Client: The target is a plasmid stabilization protein from unclassified Candidatus Melainabacteria.

Its sequence: MYQLNLLESPRKFLKKLSDKKLLLNLCHKIEELKYNPFPVGSKKLKDNLGYRLRTGDYRILYAVDKTIQIIEIYKIGHRRDVYR

The starting nanobody: DVQLVESGGGLVNPGGSLRLSCAASGRTFSTDTMGWFRQAPGKEREFVVAIKSDGDTKDAVSLEGRFTISRDNAKNTVYLQINSLRPEDTAVYYCASEQLDLLIGARNPSNYDYWGQGTLVTVSS

Consultant: Every structure and binding outcome here is a computed prediction, and none is a measurement.

Client: The first candidate is Leu103Asn/Ile104Glu in the nanobody's CDR3 loop, numbering sequentially along each chain. How does it compare with the start, our reference?

Consultant: Leu103 grazes target Glu31, while Ile104 rests against target Leu4 and makes a backbone hydrogen bond with Arg11. The pair is predicted to bind far worse, so the reference stays. No reliable pose emerges, but a charged glutamate probably suits the greasy Leu4 surface poorly.

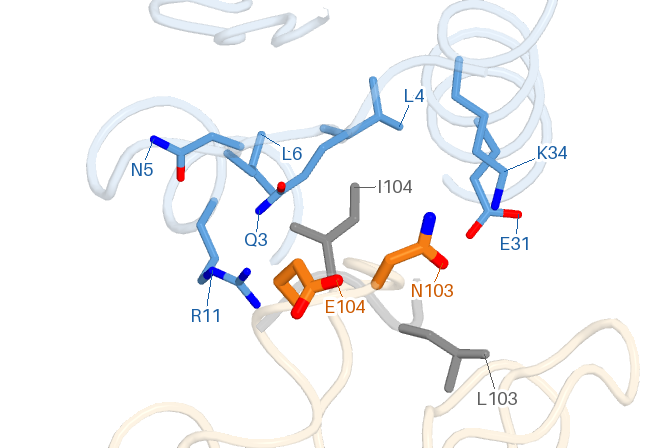
Leu103Asn/Ile104Glu is overlaid on the reference pose near target Leu4, Arg11 and Glu31, with old side chains gray, new ones orange and target residues blue. These views use one predicted model apiece and draw its polar contacts as dashes; some don't hold up in repeat predictions, and the text doesn't count them.

Client: What about Leu102Ala/Asp113Glu?

Consultant: Leu102 lies against target Cys27 and Glu31, and Asp113 forms a salt bridge with target Lys15. These swaps are expected to hurt greatly and are dropped. The binding geometry becomes uncertain. Alanine may leave a gap against the target helix, though glutamate's extra length could also matter.

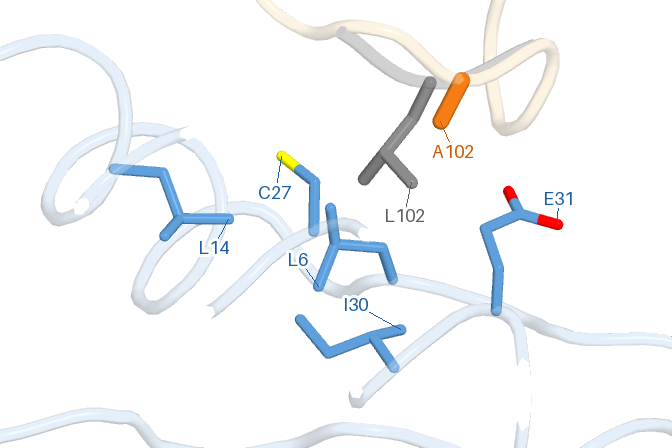
Leu102Ala appears beside target Cys27, Ile30 and Glu31.

Client: How does Leu100Gly/Leu103Ile fare?

Consultant: Leu100 contacts target Arg11 and Leu14, while Leu103 only brushes Glu31. This candidate is predicted to bind much more weakly than the reference, and it cannot be placed with confidence. Glycine removes a hydrophobic side chain and adds flexibility, which could unsettle the loop.

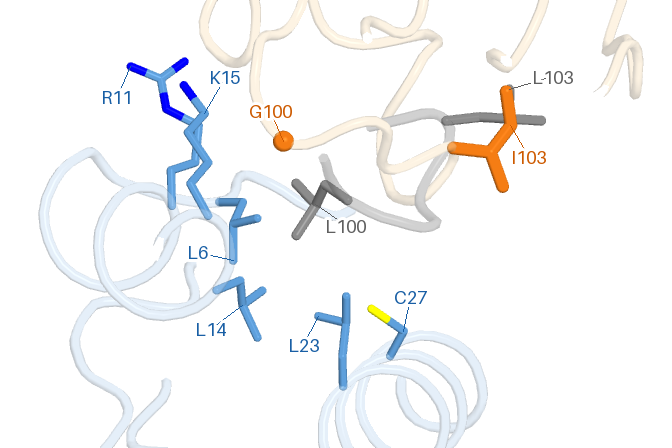
Leu100Gly/Leu103Ile is shown with target Arg11, Leu14 and Leu23.

Client: And Thr31Gln/Asn111Glu?

Consultant: Thr31, in CDR1, skims target Lys20 and Leu24. Asn111, in CDR3, leans on target Arg11 and has a backbone hydrogen bond with Lys15. Together the swaps are expected to reduce affinity sharply, so neither is kept. There is no dependable pose to explain why, but adding an acid near basic target residues is apparently not enough.

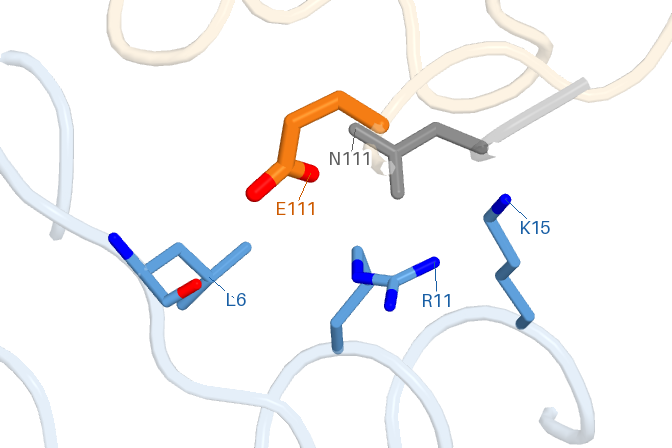
Asn111Glu appears near target Arg11 and Lys15.

Client: What happens with Glu98Asp/Gln99Arg?

Consultant: In CDR3, Glu98 forms salt bridges with target Arg11 and Lys15 and presses against the latter. Gln99 has only glancing contact with target Lys15 and Lys20. This candidate is predicted to bind better and becomes the reference.

Asp98 keeps both bridges, while Arg99 lies along target Lys15 and hydrogen-bonds to the backbone of Leu14, Lys15 and Leu17. Arginine plausibly caps the carbonyls exposed where that helix ends, although neither swap is tested alone. Elsewhere, Thr31 gains a hydrogen bond to target Lys20, Leu103 gains a backbone one with target Glu31, and Leu100 trades target Arg11 for Leu23.

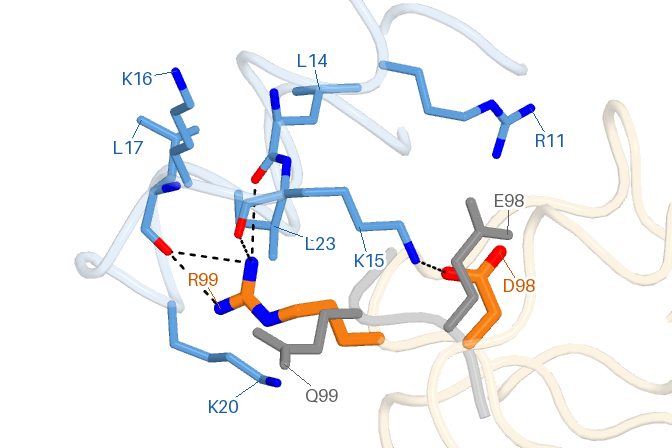
Glu98Asp/Gln99Arg is shown with target Arg11, Leu14, Lys15 and Leu17.

Client: What does Thr31Ile/Asp101Phe do?

Consultant: Thr31 now bonds to target Lys20 and rests on Leu24, while Asp101 in CDR3 hardly reaches target Leu24 and Cys27. The pair is predicted to diminish binding greatly and is set aside. Phe101 does settle against target Leu23, Leu24 and Cys27, but Ile31 cannot keep the Lys20 bond. The bonds from Arg99 to target Leu14 and from Leu103 to target Glu31 also disappear, so lost hydrogen bonding may outweigh the added packing.

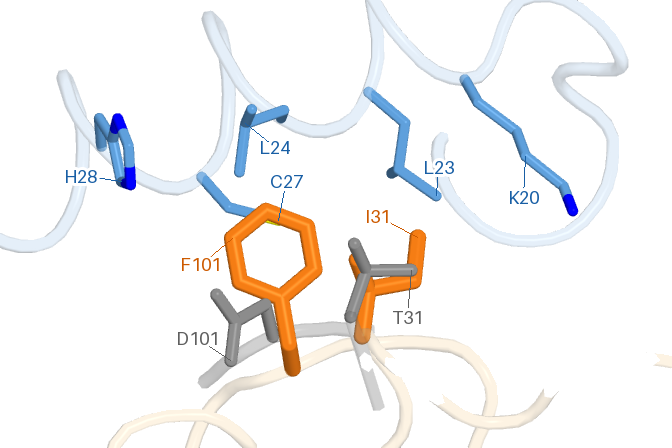
Thr31Ile/Asp101Phe appears with target Lys20, Leu23, Leu24 and Cys27.

Client: How about Leu100Ser/Asp101Val?

Consultant: Leu100 nestles among target Leu14, Lys15 and Leu23, and Asp101 skims target Leu24 and Cys27. This one is predicted to bind far worse than the reference. Its placement is unresolved, but small, polar serine probably cannot cover the patch that leucine does.

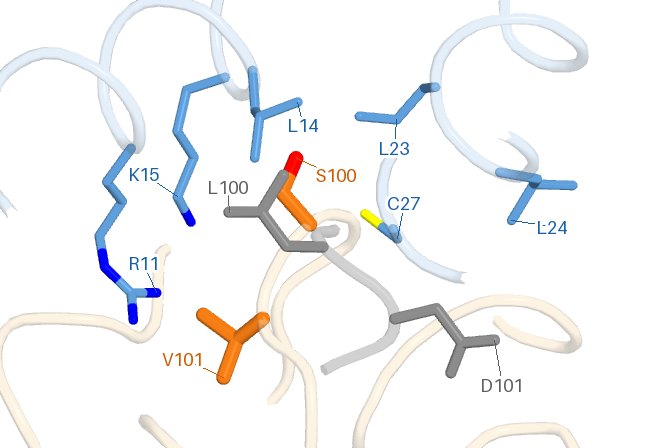
Leu100Ser/Asp101Val is overlaid on the reference pose near target Leu14, Leu23 and Cys27.

Client: And Thr31Leu/Arg99Gly?

Consultant: Both old residues make hydrogen bonds, Thr31 to target Lys20 and Arg99 to the target backbone at Leu14, Lys15 and Leu17. Replacing them is expected to hurt badly, leaving the reference unchanged. Leu31 sits against target Lys20 and Leu24, while Gly99 scarcely meets Lys15 and Leu23. Losing the hydrogen bonds at both positions is the likely cost.

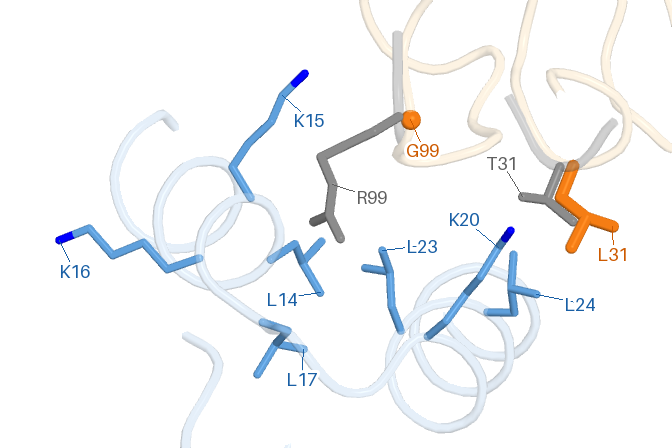
Thr31Leu/Arg99Gly is shown near target Lys15, Leu17, Lys20 and Leu24.

Client: What about Asp98Glu/Arg99Lys?

Consultant: Asp98 pairs with target Arg11 and Lys15, and Arg99 holds the end of that helix. Although both charges are preserved, the candidate is predicted to bind much more weakly and is dropped. Glu98 keeps the salt bridges, but Lys99 loses the backbone bonds and merely brushes target Leu23. This suggests that arginine's broad group of hydrogen-bond donors matters beyond its charge.

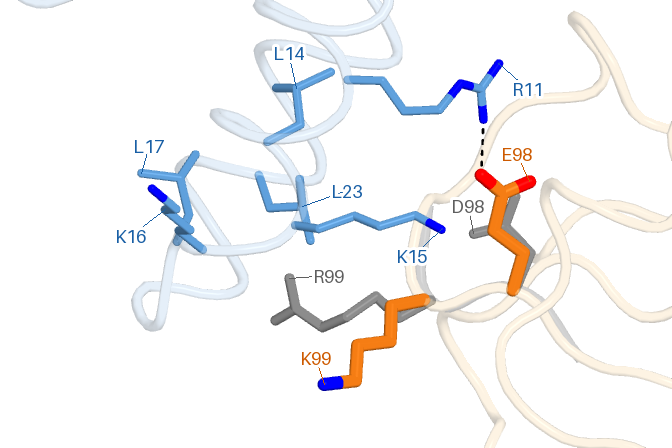
Asp98Glu/Arg99Lys appears with target Arg11, Leu14, Lys15 and Leu17.

Client: How does Leu102Ile/Ile104Trp compare?

Consultant: Leu102 covers target Cys27 and Glu31, while Ile104 meets target Leu4 and shares a backbone bond with Arg11. Affinity is expected to be greatly reduced, so the reference holds. Trp104 spreads over target Leu4, Leu6 and Ile30 but lacks the Arg11 bond. Ile102 retains only target Cys27, and Leu103 loses its bond to target Glu31. The new shapes may push the loop's backbone out of position.

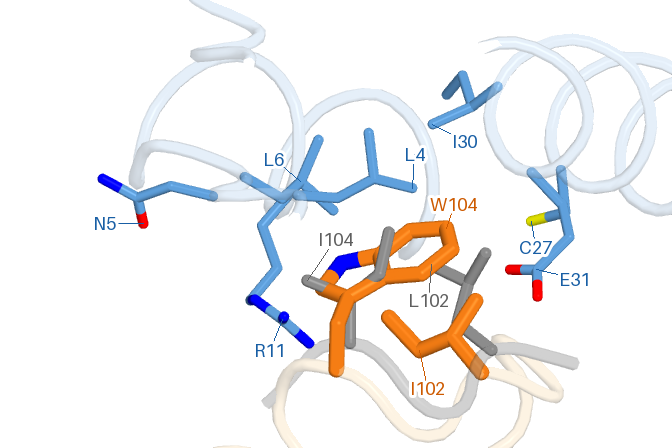
Leu102Ile/Ile104Trp is shown among target Leu4, Leu6, Cys27 and Ile30.

Client: And Asp98Thr/Leu102Val?

Consultant: Asp98 bridges to target Arg11 and Lys15, and Leu102 rests on target Cys27 and Glu31. These swaps are predicted to diminish binding severely and are not kept. No trustworthy pose results. Removing the charge, shortening the hydrophobic side chain, or both could be responsible.

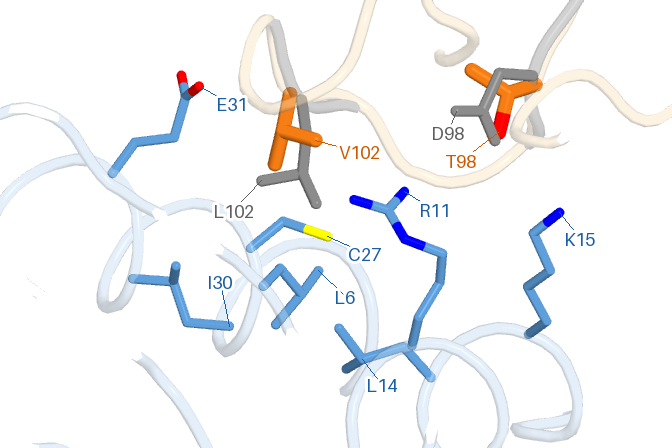
Asp98Thr/Leu102Val appears near target Arg11, Lys15, Cys27 and Glu31.

Client: What comes of Arg99Asp/Asn111Tyr?

Consultant: Arg99 bonds to the target backbone around Lys15, while Asn111 contacts target Arg11 and Lys15. Against the reference, the pair is predicted to bind far worse, with no clear docking arrangement. Aspartate cannot donate arginine's hydrogen bonds, and tyrosine may crowd its neighbors.

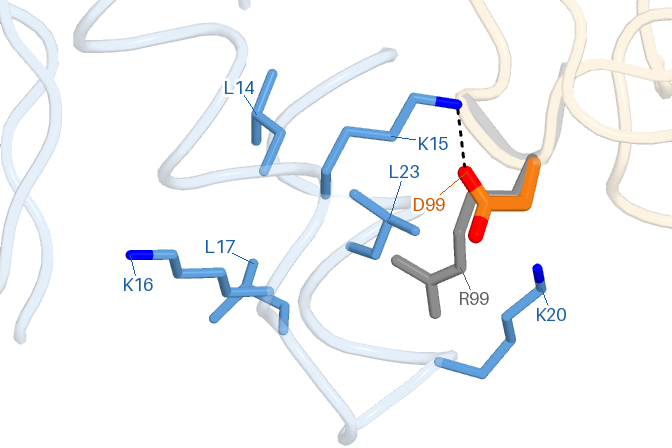
Arg99Asp is shown beside target Leu14, Lys15 and Leu17.

Client: What about Thr28Ser/Arg107Glu?

Consultant: Neither Thr28 in CDR1 nor Arg107 in CDR3 touches the target consistently. The candidate is predicted to bind more tightly and becomes the reference, retaining Asp98 and Arg99.

The new residues make no lasting contact either. Binder Arg27 is no longer close to the like-charged target Lys20, and Arg99 and Asp113 stop packing against target Lys15 while keeping their polar bonds. Direct contacts do not explain the gain, though reduced repulsion from this positively charged site might.

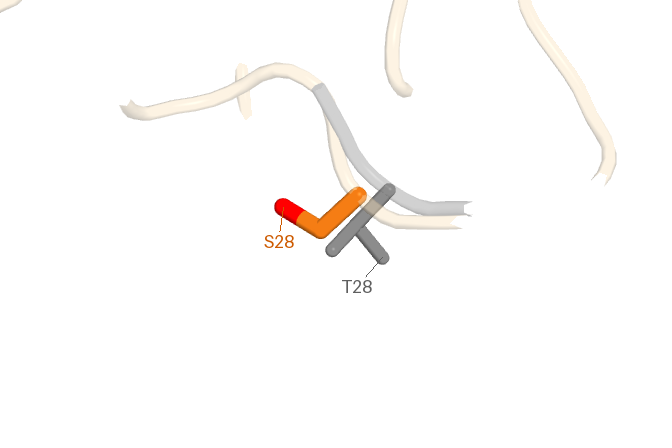
Thr28Ser is shown with no target residue close enough to draw.

Client: How does Arg99Lys/Leu100Ser do?

Consultant: Arg99 bonds to the backbone of target Leu14, Lys15 and Leu17, and Leu100 fits against target Leu14, Lys15 and Leu23. The swaps are expected to reduce affinity steeply and are discarded. The pose is uncertain, but they probably remove hydrogen bonds and hydrophobic contact from the same small area.

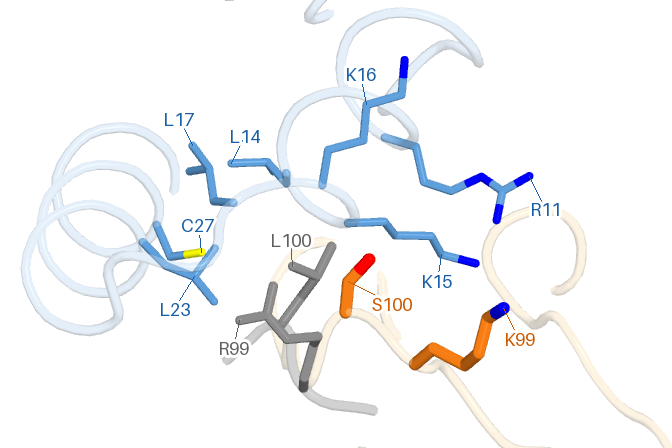
Arg99Lys/Leu100Ser appears with target Leu14, Lys15, Leu17 and Leu23.

Client: And Gly105Lys/Asp113Glu?

Consultant: In CDR3, Gly105 grazes target Arg11 and Asp113 makes its salt bridge with target Lys15. This pair is expected to hurt, so the reference stands. Lys105 hydrogen-bonds to target Asn5, and Glu113 keeps the bridge while adding packing against Lys15. Ile104 gains target Leu6 but loses Glu31, as Leu103 loses its backbone bond there. Loosening the hold on Glu31 may offset the gains.

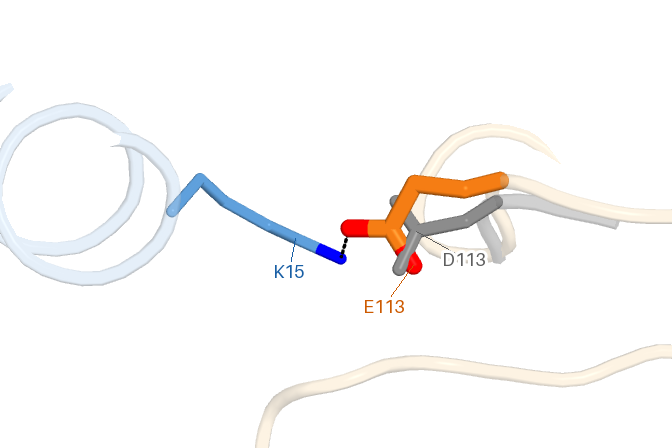
Asp113Glu is shown beside target Lys15.

Client: What happens with Leu102Arg/Ile104Leu?

Consultant: Leu102 lies on target Cys27 and Glu31. Ile104 touches target Leu4 and Glu31 and keeps its backbone bond with Arg11. The candidate is predicted to bind far more weakly and is dropped. It finds no convincing pose. Arginine may fit poorly on this partly hydrophobic surface despite the nearby glutamate, and leucine's different branching could disturb the loop.

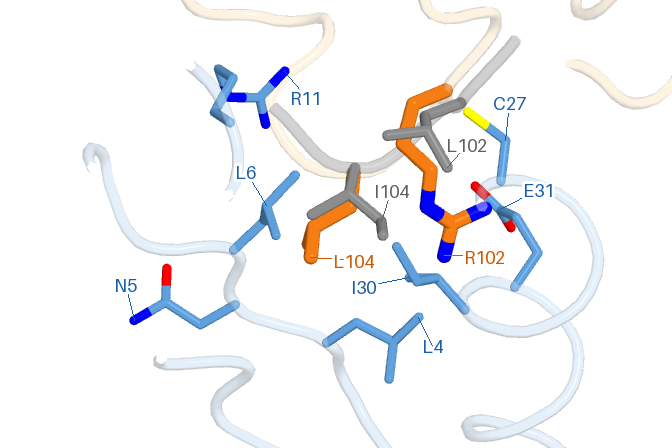
Leu102Arg/Ile104Leu is overlaid on the reference pose near target Leu4, Cys27 and Glu31.

Client: Which design comes out best overall?

Consultant: The one carrying Thr28Ser/Glu98Asp/Gln99Arg/Arg107Glu, which is predicted to bind far better than the start and has a confidently modelled interface.

Its sequence: DVQLVESGGGLVNPGGSLRLSCAASGRSFSTDTMGWFRQAPGKEREFVVAIKSDGDTKDAVSLEGRFTISRDNAKNTVYLQINSLRPEDTAVYYCASDRLDLLIGAENPSNYDYWGQGTLVTVSS

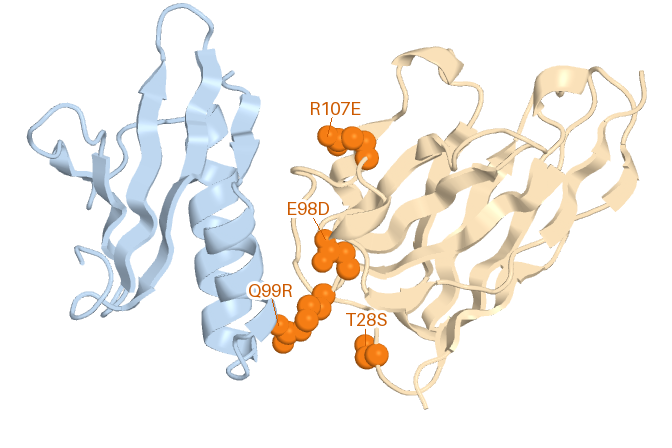
The whole final complex shows the target in pale blue and the binder in pale orange, with side chains that differ from the start as orange spheres.

Client: So what does this target want from a binder?

Consultant: The predictions favor an interface carried mainly by CDR3, though paired swaps make each position's preference an inference. Arginine suits position 99, bonding to the target backbone at Leu14, Lys15 and Leu17. Aspartates at 98 and 113 pair with target Lys15.

Medium-sized hydrophobic side chains supply the packing: Leu100 against target Leu14 and Leu23, Leu102 against target Cys27 and Glu31, and Ile104 against target Leu4. Backbone hydrogen bonds link binder Leu103, Ile104 and Asn111 to target Glu31, Arg11 and Lys15, respectively. From CDR1, small, polar Thr31 reaches target Lys20. Less positive charge around the interface may also help.

The predictions argue against replacing Arg99, even with lysine, shrinking Leu100 or Leu102, putting charge at 102 or 104, and adding hydrophobic bulk at the expense of hydrogen bonds.